A phenylalanine sits among tyrosines and other hydrophobic residues at the binding site of the target, an RTX toxin-activating lysine-acyltransferase from Gammaproteobacteria. A 72-residue minibinder lays its second helix over this patch, pairs its strand with a target strand, and rests its first helix on a neighboring surface. Every structure and binding outcome here comes from prediction, and none is measured.

Target sequence: MNTIRVVCPSCFPDKDWSESEVLGSMVWLWHHDTLRQDATLPEIIGFLMPPIKLRQFILFYDSDRPIGYISWANFNATAESLYKKSHFNLLDNEQYWNCGDRTWIIDYFAPFGDYKKILNLSREMFPRSVVRFLKHKELQSKERTVFLYRGIDVSRAEMHSWDQKYPLGIE

Starting binder: QEPLTLQERLIEKNYKLMLARGDVEPSSSSSSSLSVEYFDGSEEDDNKLALAHIEQFGGNVSQEEVDALRRR

The two are predicted to dock like this:
Amino acid sequence: MNTIRVVCPSCFPDKDWSESEVLGSMVWLWHHDTLRQDATLPEIIGFLMPPIKLRQFILFYDSDRPIGYISWANFNATAESLYKKSHFNLLDNEQYWNCGDRTWIIDYFAPFGDYKKILNLSREMFPRSVVRFLKHKELQSKERTVFLYRGIDVSRAEMHSWDQKYPLGIE
Amino acid sequence: QEPLTLQERLIEKNYKLMLARGDVEPSSSSSSSLSVEYFDGSEEDDNKLALAHIEQFGGNVSQEEVDALRRR
Repeated sequence: MNTIRVVCPSCFPDKDWSESEVLGSMVWLWHHDTLRQDATLPEIIGFLMPPIKLRQFILFYDSDRPIGYISWANFNATAESLYKKSHFNLLDNEQYWNCGDRTWIIDYFAPFGDYKKILNLSREMFPRSVVRFLKHKELQSKERTVFLYRGIDVSRAEMHSWDQKYPLGIE
Repeated sequence: QEPLTLQERLIEKNYKLMLARGDVEPSSSSSSSLSVEYFDGSEEDDNKLALAHIEQFGGNVSQEEVDALRRR
């Protein structure tokens, strides 16, 4: 049985970790997905370094092999409105990654197919969290779905109360 | 005409891959819409959520794994 190891400085603030090793592992994961291989170095750095510096990520290893990561932003209402309308360039400004209490998954990447395993572990590691994530079907259709999901200790009623406390504008 | 952002390019590329695999149907119209879905942790919901993440963030997952997540 392989043991899943994690690097999550927000969960384990006293455990040593390295920004460059985390970045290296995340870029190594990108290398295994042909859809991400045309990204330029500035794009890679701009997408990965803000959550790394803010400690807003979980990196998962199967022994010494990276298998995937999750990164998130904590939006205020203004940033959320921009992001849900697919104005993704807001993330070019590092300040928008942590400006409020509305947590959104920004990247959730597991090129070897461990998505369900990583989902289950993340819900256990953040058992009292409620998060949103944005899904597009096709860029031109602008058909989008916001998913809300929760850590294992959050009830369905608590999730809906959180949603009402931080209402997603419909505009 | 502005260049696509990284995220827009990923959305477009992943959609094309899934179309080629037969995993999604072509979009027939362009209209702005936003829906909200709530997941409560059932196995069906977890599978649907995992599929949604694959569709948004990574399409280089085997067809066998995608099919297994869709069965219910």

Each candidate changes the binder and is compared with the baseline, the best design so far.

## Candidate 1

The Leu6Trp, Ser35Asp and Ala52Phe variant is predicted to bind less tightly than the baseline, which stays. In the first helix, Trp6 adds contacts with target Arg36 and Ala39. However, Asp35 loses the strand serine's hydrogen bond to target Thr145, and Phe52 in the second helix loses contact with target Phe133. No single change can be blamed.

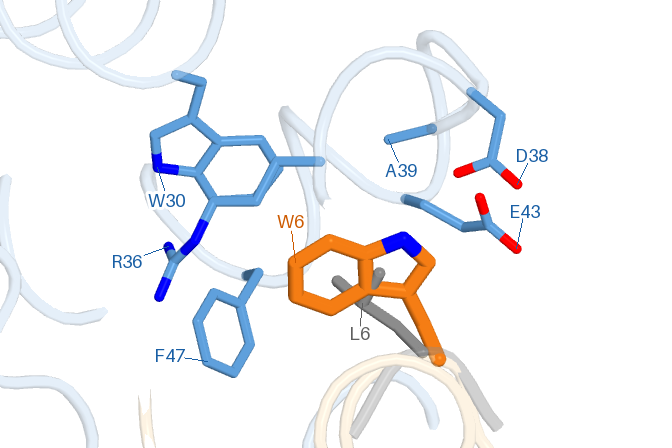
Leu6Trp near target Trp30, Arg36, Glu43 and Phe47, with the old side chain gray, the new one orange and target residues blue. Each close-up shows one of several predicted models, with close polar atoms joined by dashes; some don't hold up in repeat predictions, and the text doesn't count them.

## Candidate 2

With Ser32Asp, predicted binding holds steady, and the serine stays. This loop position trades a hydrogen bond to target Arg144 for a salt bridge and adds contact with target Lys142. An acid suits these basic neighbors, but the cost of shedding water may offset the gain.

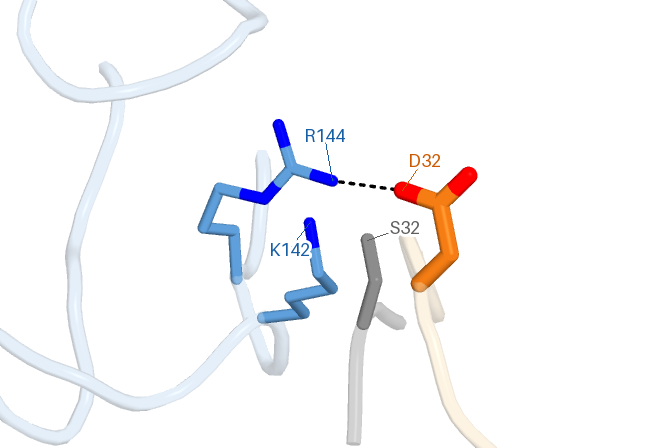
Ser32Asp beside target Lys142 and Arg144.

## Candidate 3

Judged against the baseline, Asp46Glu and His53Phe together confer improved predicted binding, and both carry forward. In the second helix, Phe53 keeps the histidine's contacts with target Tyr108, Tyr115, Phe133 and Tyr149, though not its hydrogen bond to Tyr149. Glu46 loses the salt bridge to target Arg123. A nonpolar ring plausibly suits the aromatic pocket better, but neither change is isolated.

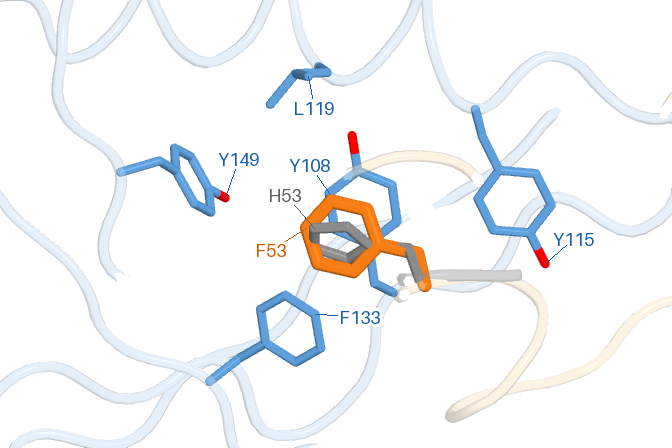
His53Phe among target Tyr108, Tyr115, Phe133 and Tyr149.

## Candidate 4

Glu8Ser, Leu34Ala and Phe53Trp are expected to lower affinity sharply and are dropped. In the first helix, Ser8 swaps a hydrogen bond to target His87 for one to the Ser86 backbone. Ala34 gives up most of the strand leucine's packing against target Arg144 and Val146. Trp53 reaches target Leu119 but may crowd the pocket. Any of these could contribute.

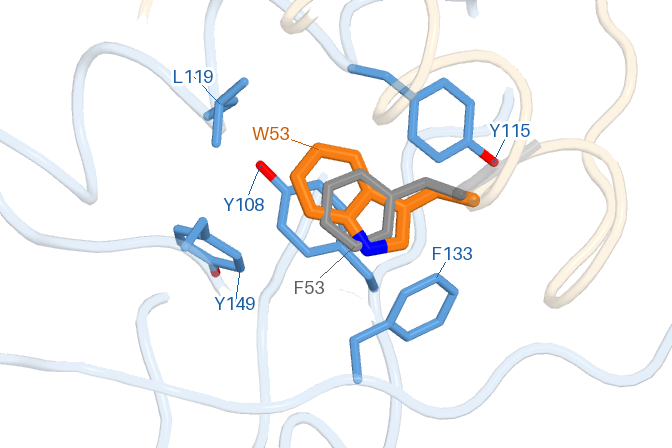
Phe53Trp among target Tyr108, Tyr115, Leu119, Phe133 and Tyr149.

## Candidate 5

Leu10Ile, Glu12Asp and Leu17Trp, all in the first helix, appear to boost modelled binding and join the baseline. Ile10 still rests on target Arg36, and Asp12 still only grazes target Leu139. Trp17 lies against target Leu35, which the leucine hardly reached. That added hydrophobic contact is a plausible cause, though it is not tested separately.

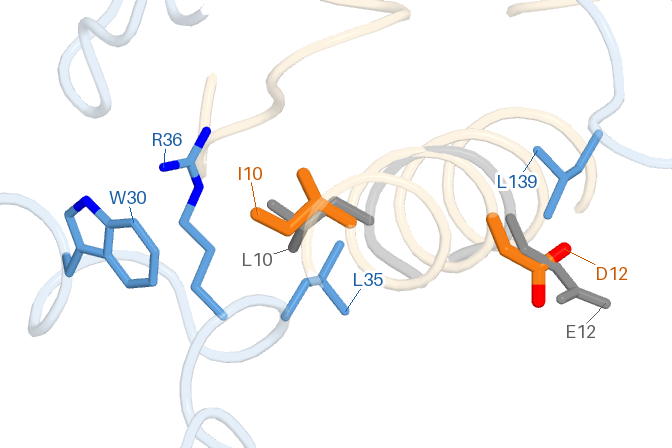
Leu10Ile and Glu12Asp with target Leu35, Arg36 and Leu139.

## Candidate 6

Checked in silico, Glu46Leu looks like an even trade and is not kept. The side chain shifts its contact from target Lys116 to Leu119. This mixed charged and nonpolar surface seems to accommodate either chemistry.

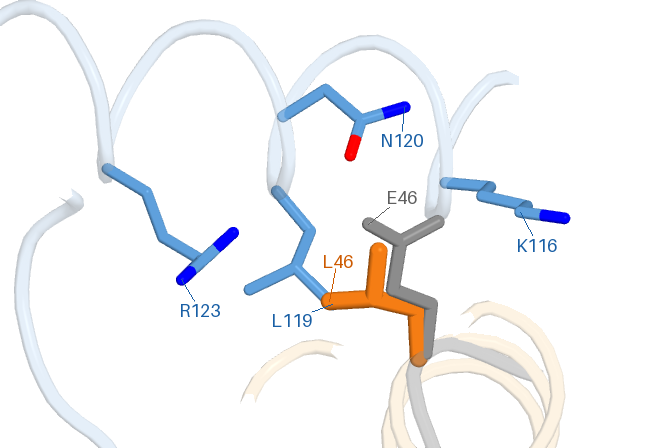
Glu46Leu near target Lys116, Leu119 and Arg123.

## Candidate 7

The Tyr38His and Val61Tyr variant is predicted to bind far less tightly than the baseline, so neither change stays. On the strand, the shorter His38 keeps target Leu148 and Met159 but loses His160 and the hydrogen bond to Asp163. In the loop, Tyr61 adds a hydrogen bond to the target Ala110 backbone. Both the lost tyrosine contacts and the added loop bulk are possible causes.

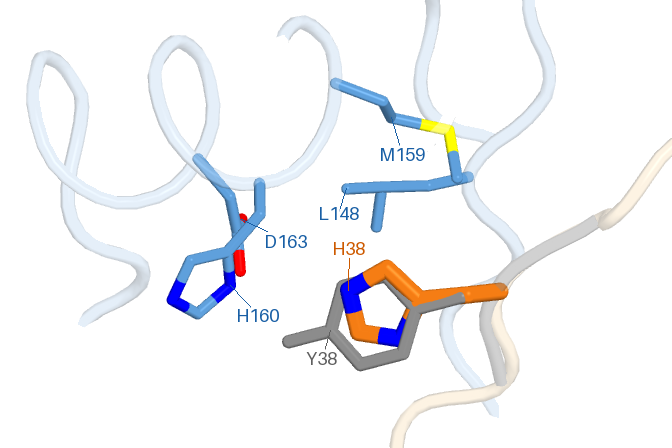
Tyr38His with target Leu148, Met159, His160 and Asp163.

## Candidate 8

With Glu8Pro, predicted binding weakens greatly, and the change is rejected. Glu8 hydrogen-bonds to the side chain and backbone of target His87 and touches Leu139, whereas the variant cannot be placed reliably on the target. Proline cannot make those side-chain bonds and may also distort the first helix.

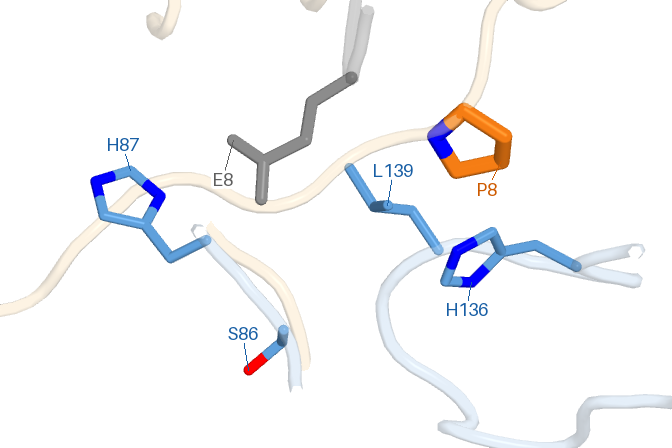
Glu8Pro, overlaid on the earlier design's pose, near target His87 and Leu139.

## Candidate 9

Relative to the baseline, Ser32Asp, Phe39Ile and Gln56Asn confer no change in predicted binding and are set aside. Asp32 again pairs with target Arg144. Just past the strand, Ile39 trades target Arg123 for Phe147 and keeps its backbone bonds. In the second helix, Asn56 loses the hydrogen bond to the target Leu134 backbone but keeps that to His136. Small gains and losses may cancel.

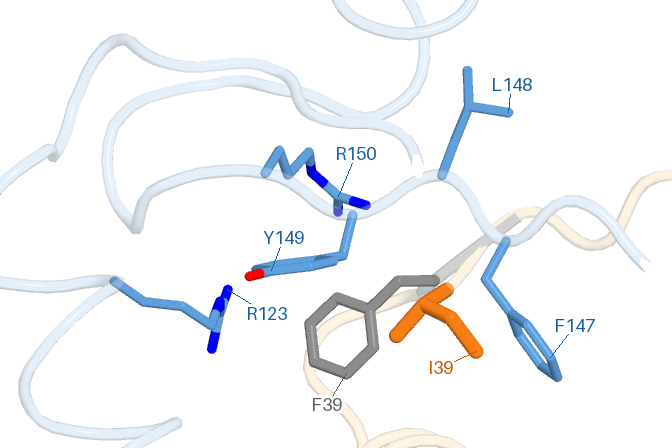
Phe39Ile near target Arg123, Phe147 and Tyr149.

## Candidate 10

Gly59Asn is expected to lower affinity, so the glycine stays. Its backbone hydrogen bond to target Asp33 disappears, and Asn59 only brushes Asp33 and Leu35. The loop after the second helix may need a backbone shape that glycine adopts most easily.

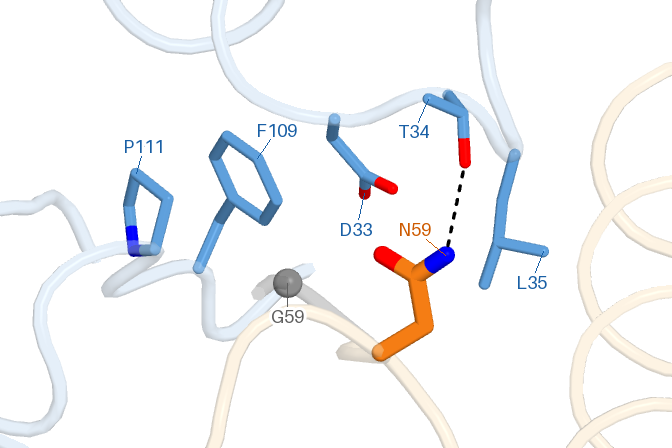
Gly59Asn beside target Asp33, Thr34 and Leu35.

## Candidate 11

Glu2Ser and Gln7Asn appear to compromise modelled binding and are discarded. Near the chain's start, Glu2 had little contact to lose. Gln7, in the first helix, lies against target Phe47 and hydrogen-bonds to the Ile106 backbone, while Asn7 holds neither contact. Its shorter reach is the likelier cause, although the changes are not separated.

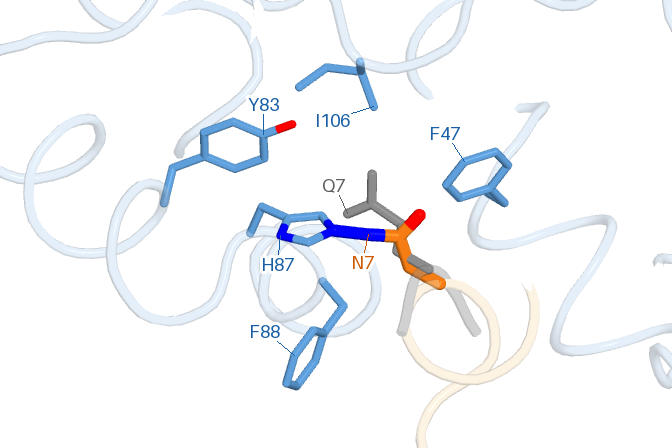
Gln7Asn near target Phe47 and Ile106.

## Candidate 12

In silico, Glu25Leu looks neutral for predicted binding, and the baseline stands. The loop loses its backbone hydrogen bond to target Lys137, which the leucine only skims. That bond seems to contribute little.

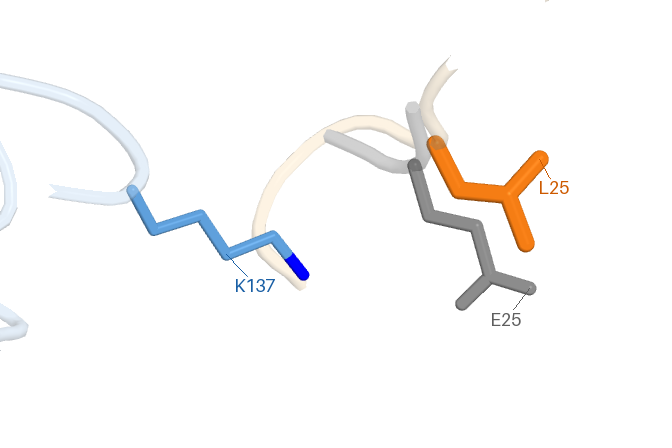
Glu25Leu beside target Lys137.

## Candidate 13

The Glu2Asn, Glu8Ser and Val36His variant is predicted to bind much less tightly than the baseline and is dropped. Asn2 makes no lasting contact, Ser8 loses the hydrogen bonds to target His87, and His36 on the strand meets target Leu168. Glu8Ser is shared with candidate 4, which casts suspicion on it without isolating it.

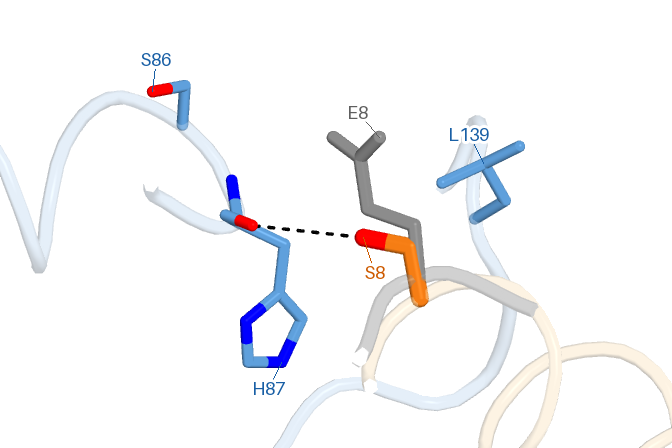
Glu8Ser near target Ser86, His87 and Leu139.

## Candidate 14

With Ser28Gln, computed binding is unchanged, and the serine stays. Ser28 only grazes target Glu143, and Gln28 finds no stable partner. This loop position appears peripheral.

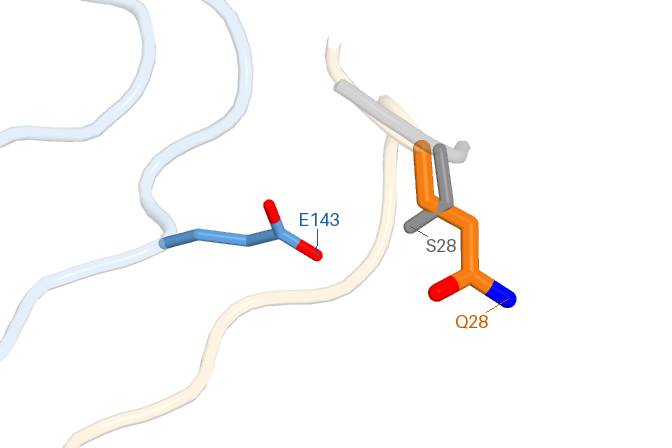
Ser28Gln near target Glu143.

## Candidate 15

Against the baseline, Tyr15His makes no difference to predicted binding and is not adopted. This first-helix ring still lies on target Glu138 and exchanges packing against Lys137 for a hydrogen bond to its backbone. Either polar ring seems adequate here.

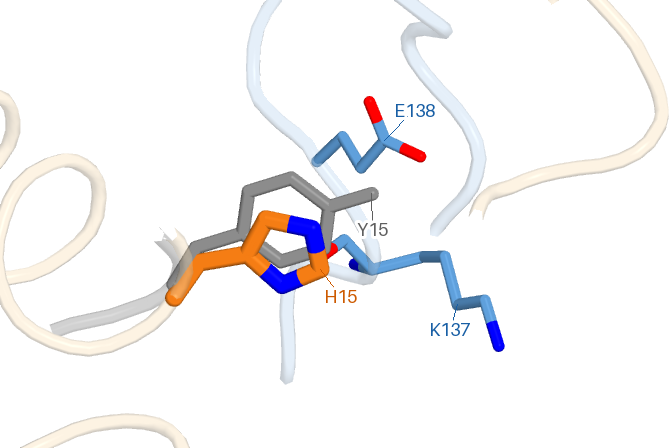
Tyr15His beside target Lys137 and Glu138.

## Candidate 16

Arg9Tyr, Val36Ser and Phe53Glu are expected to lower affinity severely and are rejected. No reliable complex emerges, so explanations rest on the baseline's contacts. Tyr9 cannot replace the first helix's salt bridges to target Asp38 and Glu43, and Glu53 would put a charge in the aromatic pocket. Val36 has only light contacts to lose. The individual effects remain unknown.

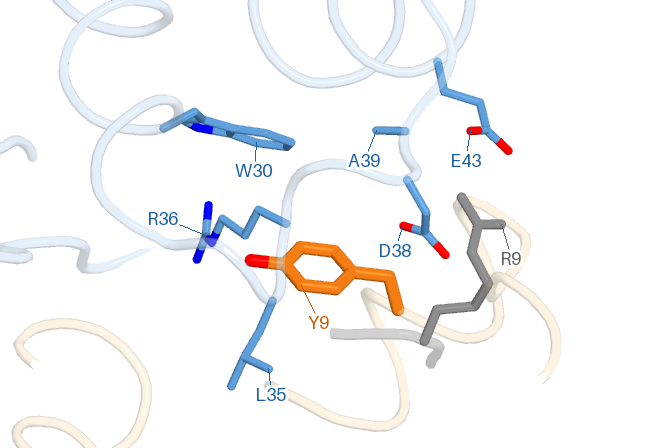
Arg9Tyr, overlaid on the earlier design's pose, near target Asp38 and Glu43.

## Candidate 17

Phe57Leu appears neutral for modelled binding, and the phenylalanine stays. At the end of the second helix, Leu57 loses target Ile106 but keeps Asp107, Tyr108, Phe133 and its backbone hydrogen bond to Arg36. A sizeable hydrophobic side chain seems sufficient without a ring.

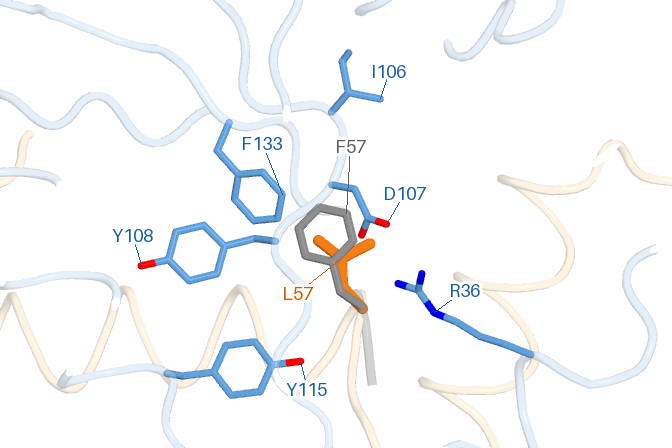
Phe57Leu among target Ile106, Asp107, Tyr108 and Phe133.

## Candidate 18

Checked in silico, Ser62Pro looks like an improvement in predicted binding and is kept. The serine has no lasting target contact, and Pro62 only brushes target Pro111 and Phe112. Nearby, binder Asn60 exchanges a hydrogen bond to the target His32 backbone for one to Thr34 and settles against Leu35. Direct contacts explain little, so proline may act by stiffening the loop before the third helix.

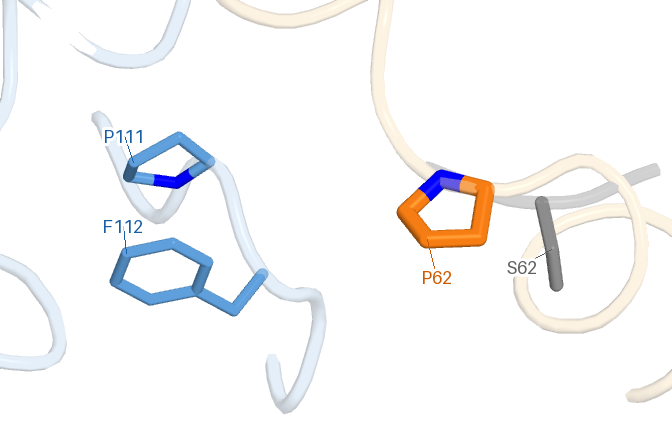
Ser62Pro near target Pro111 and Phe112.

## Final design

Candidate 18 is the best design overall, carrying Leu10Ile, Glu12Asp, Leu17Trp, Asp46Glu, His53Phe and Ser62Pro. It is predicted to bind far better than the starting binder, with a confidently modelled interface.

Final binder: QEPLTLQERIIDKNYKWMLARGDVEPSSSSSSSLSVEYFDGSEEDENKLALAFIEQFGGNVPQEEVDALRRR

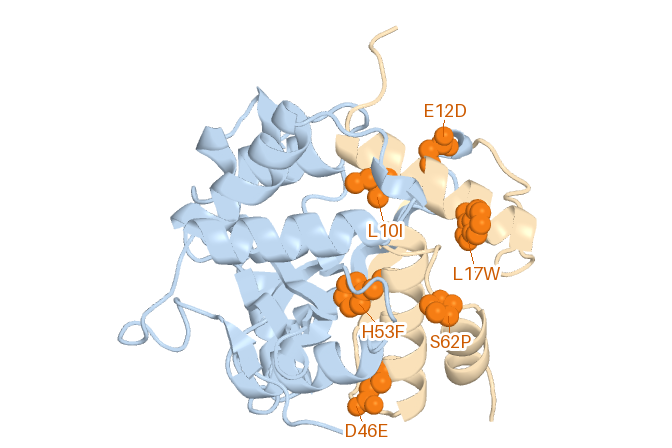
The whole final complex, with the target pale blue, the binder pale orange and side chains that differ from the start as orange spheres.

## What the predictions favor

The predictions favor hydrophobic side chains over the target's aromatic patch: phenylalanine at binder position 53, against target Tyr108, Tyr115, Phe133 and Tyr149, and phenylalanine or leucine at 57. They favor a strand paired with target Arg144 to Leu148 that retains binder Ser35, Leu34 and Tyr38, the last reaching target Asp163.

In the first helix, the favored designs keep long polar side chains: Gln7 for the target Ile106 backbone, Glu8 for target His87, and Arg9 for target Asp38 and Glu43. Binder Trp17 covers target Leu35. After the second helix, the preference is for Gly59 and Pro62, while binder positions 15, 25, 28, 32 and 46 tolerate the alternatives tried.

The clearest changes to avoid are proline at binder position 8 and asparagine at 59. Shortening binder residues 7, 8, 34 or 38, removing the charge at 9, and placing tryptophan or an acid at 53 also accompany weaker predicted binding, though only in combination with other changes.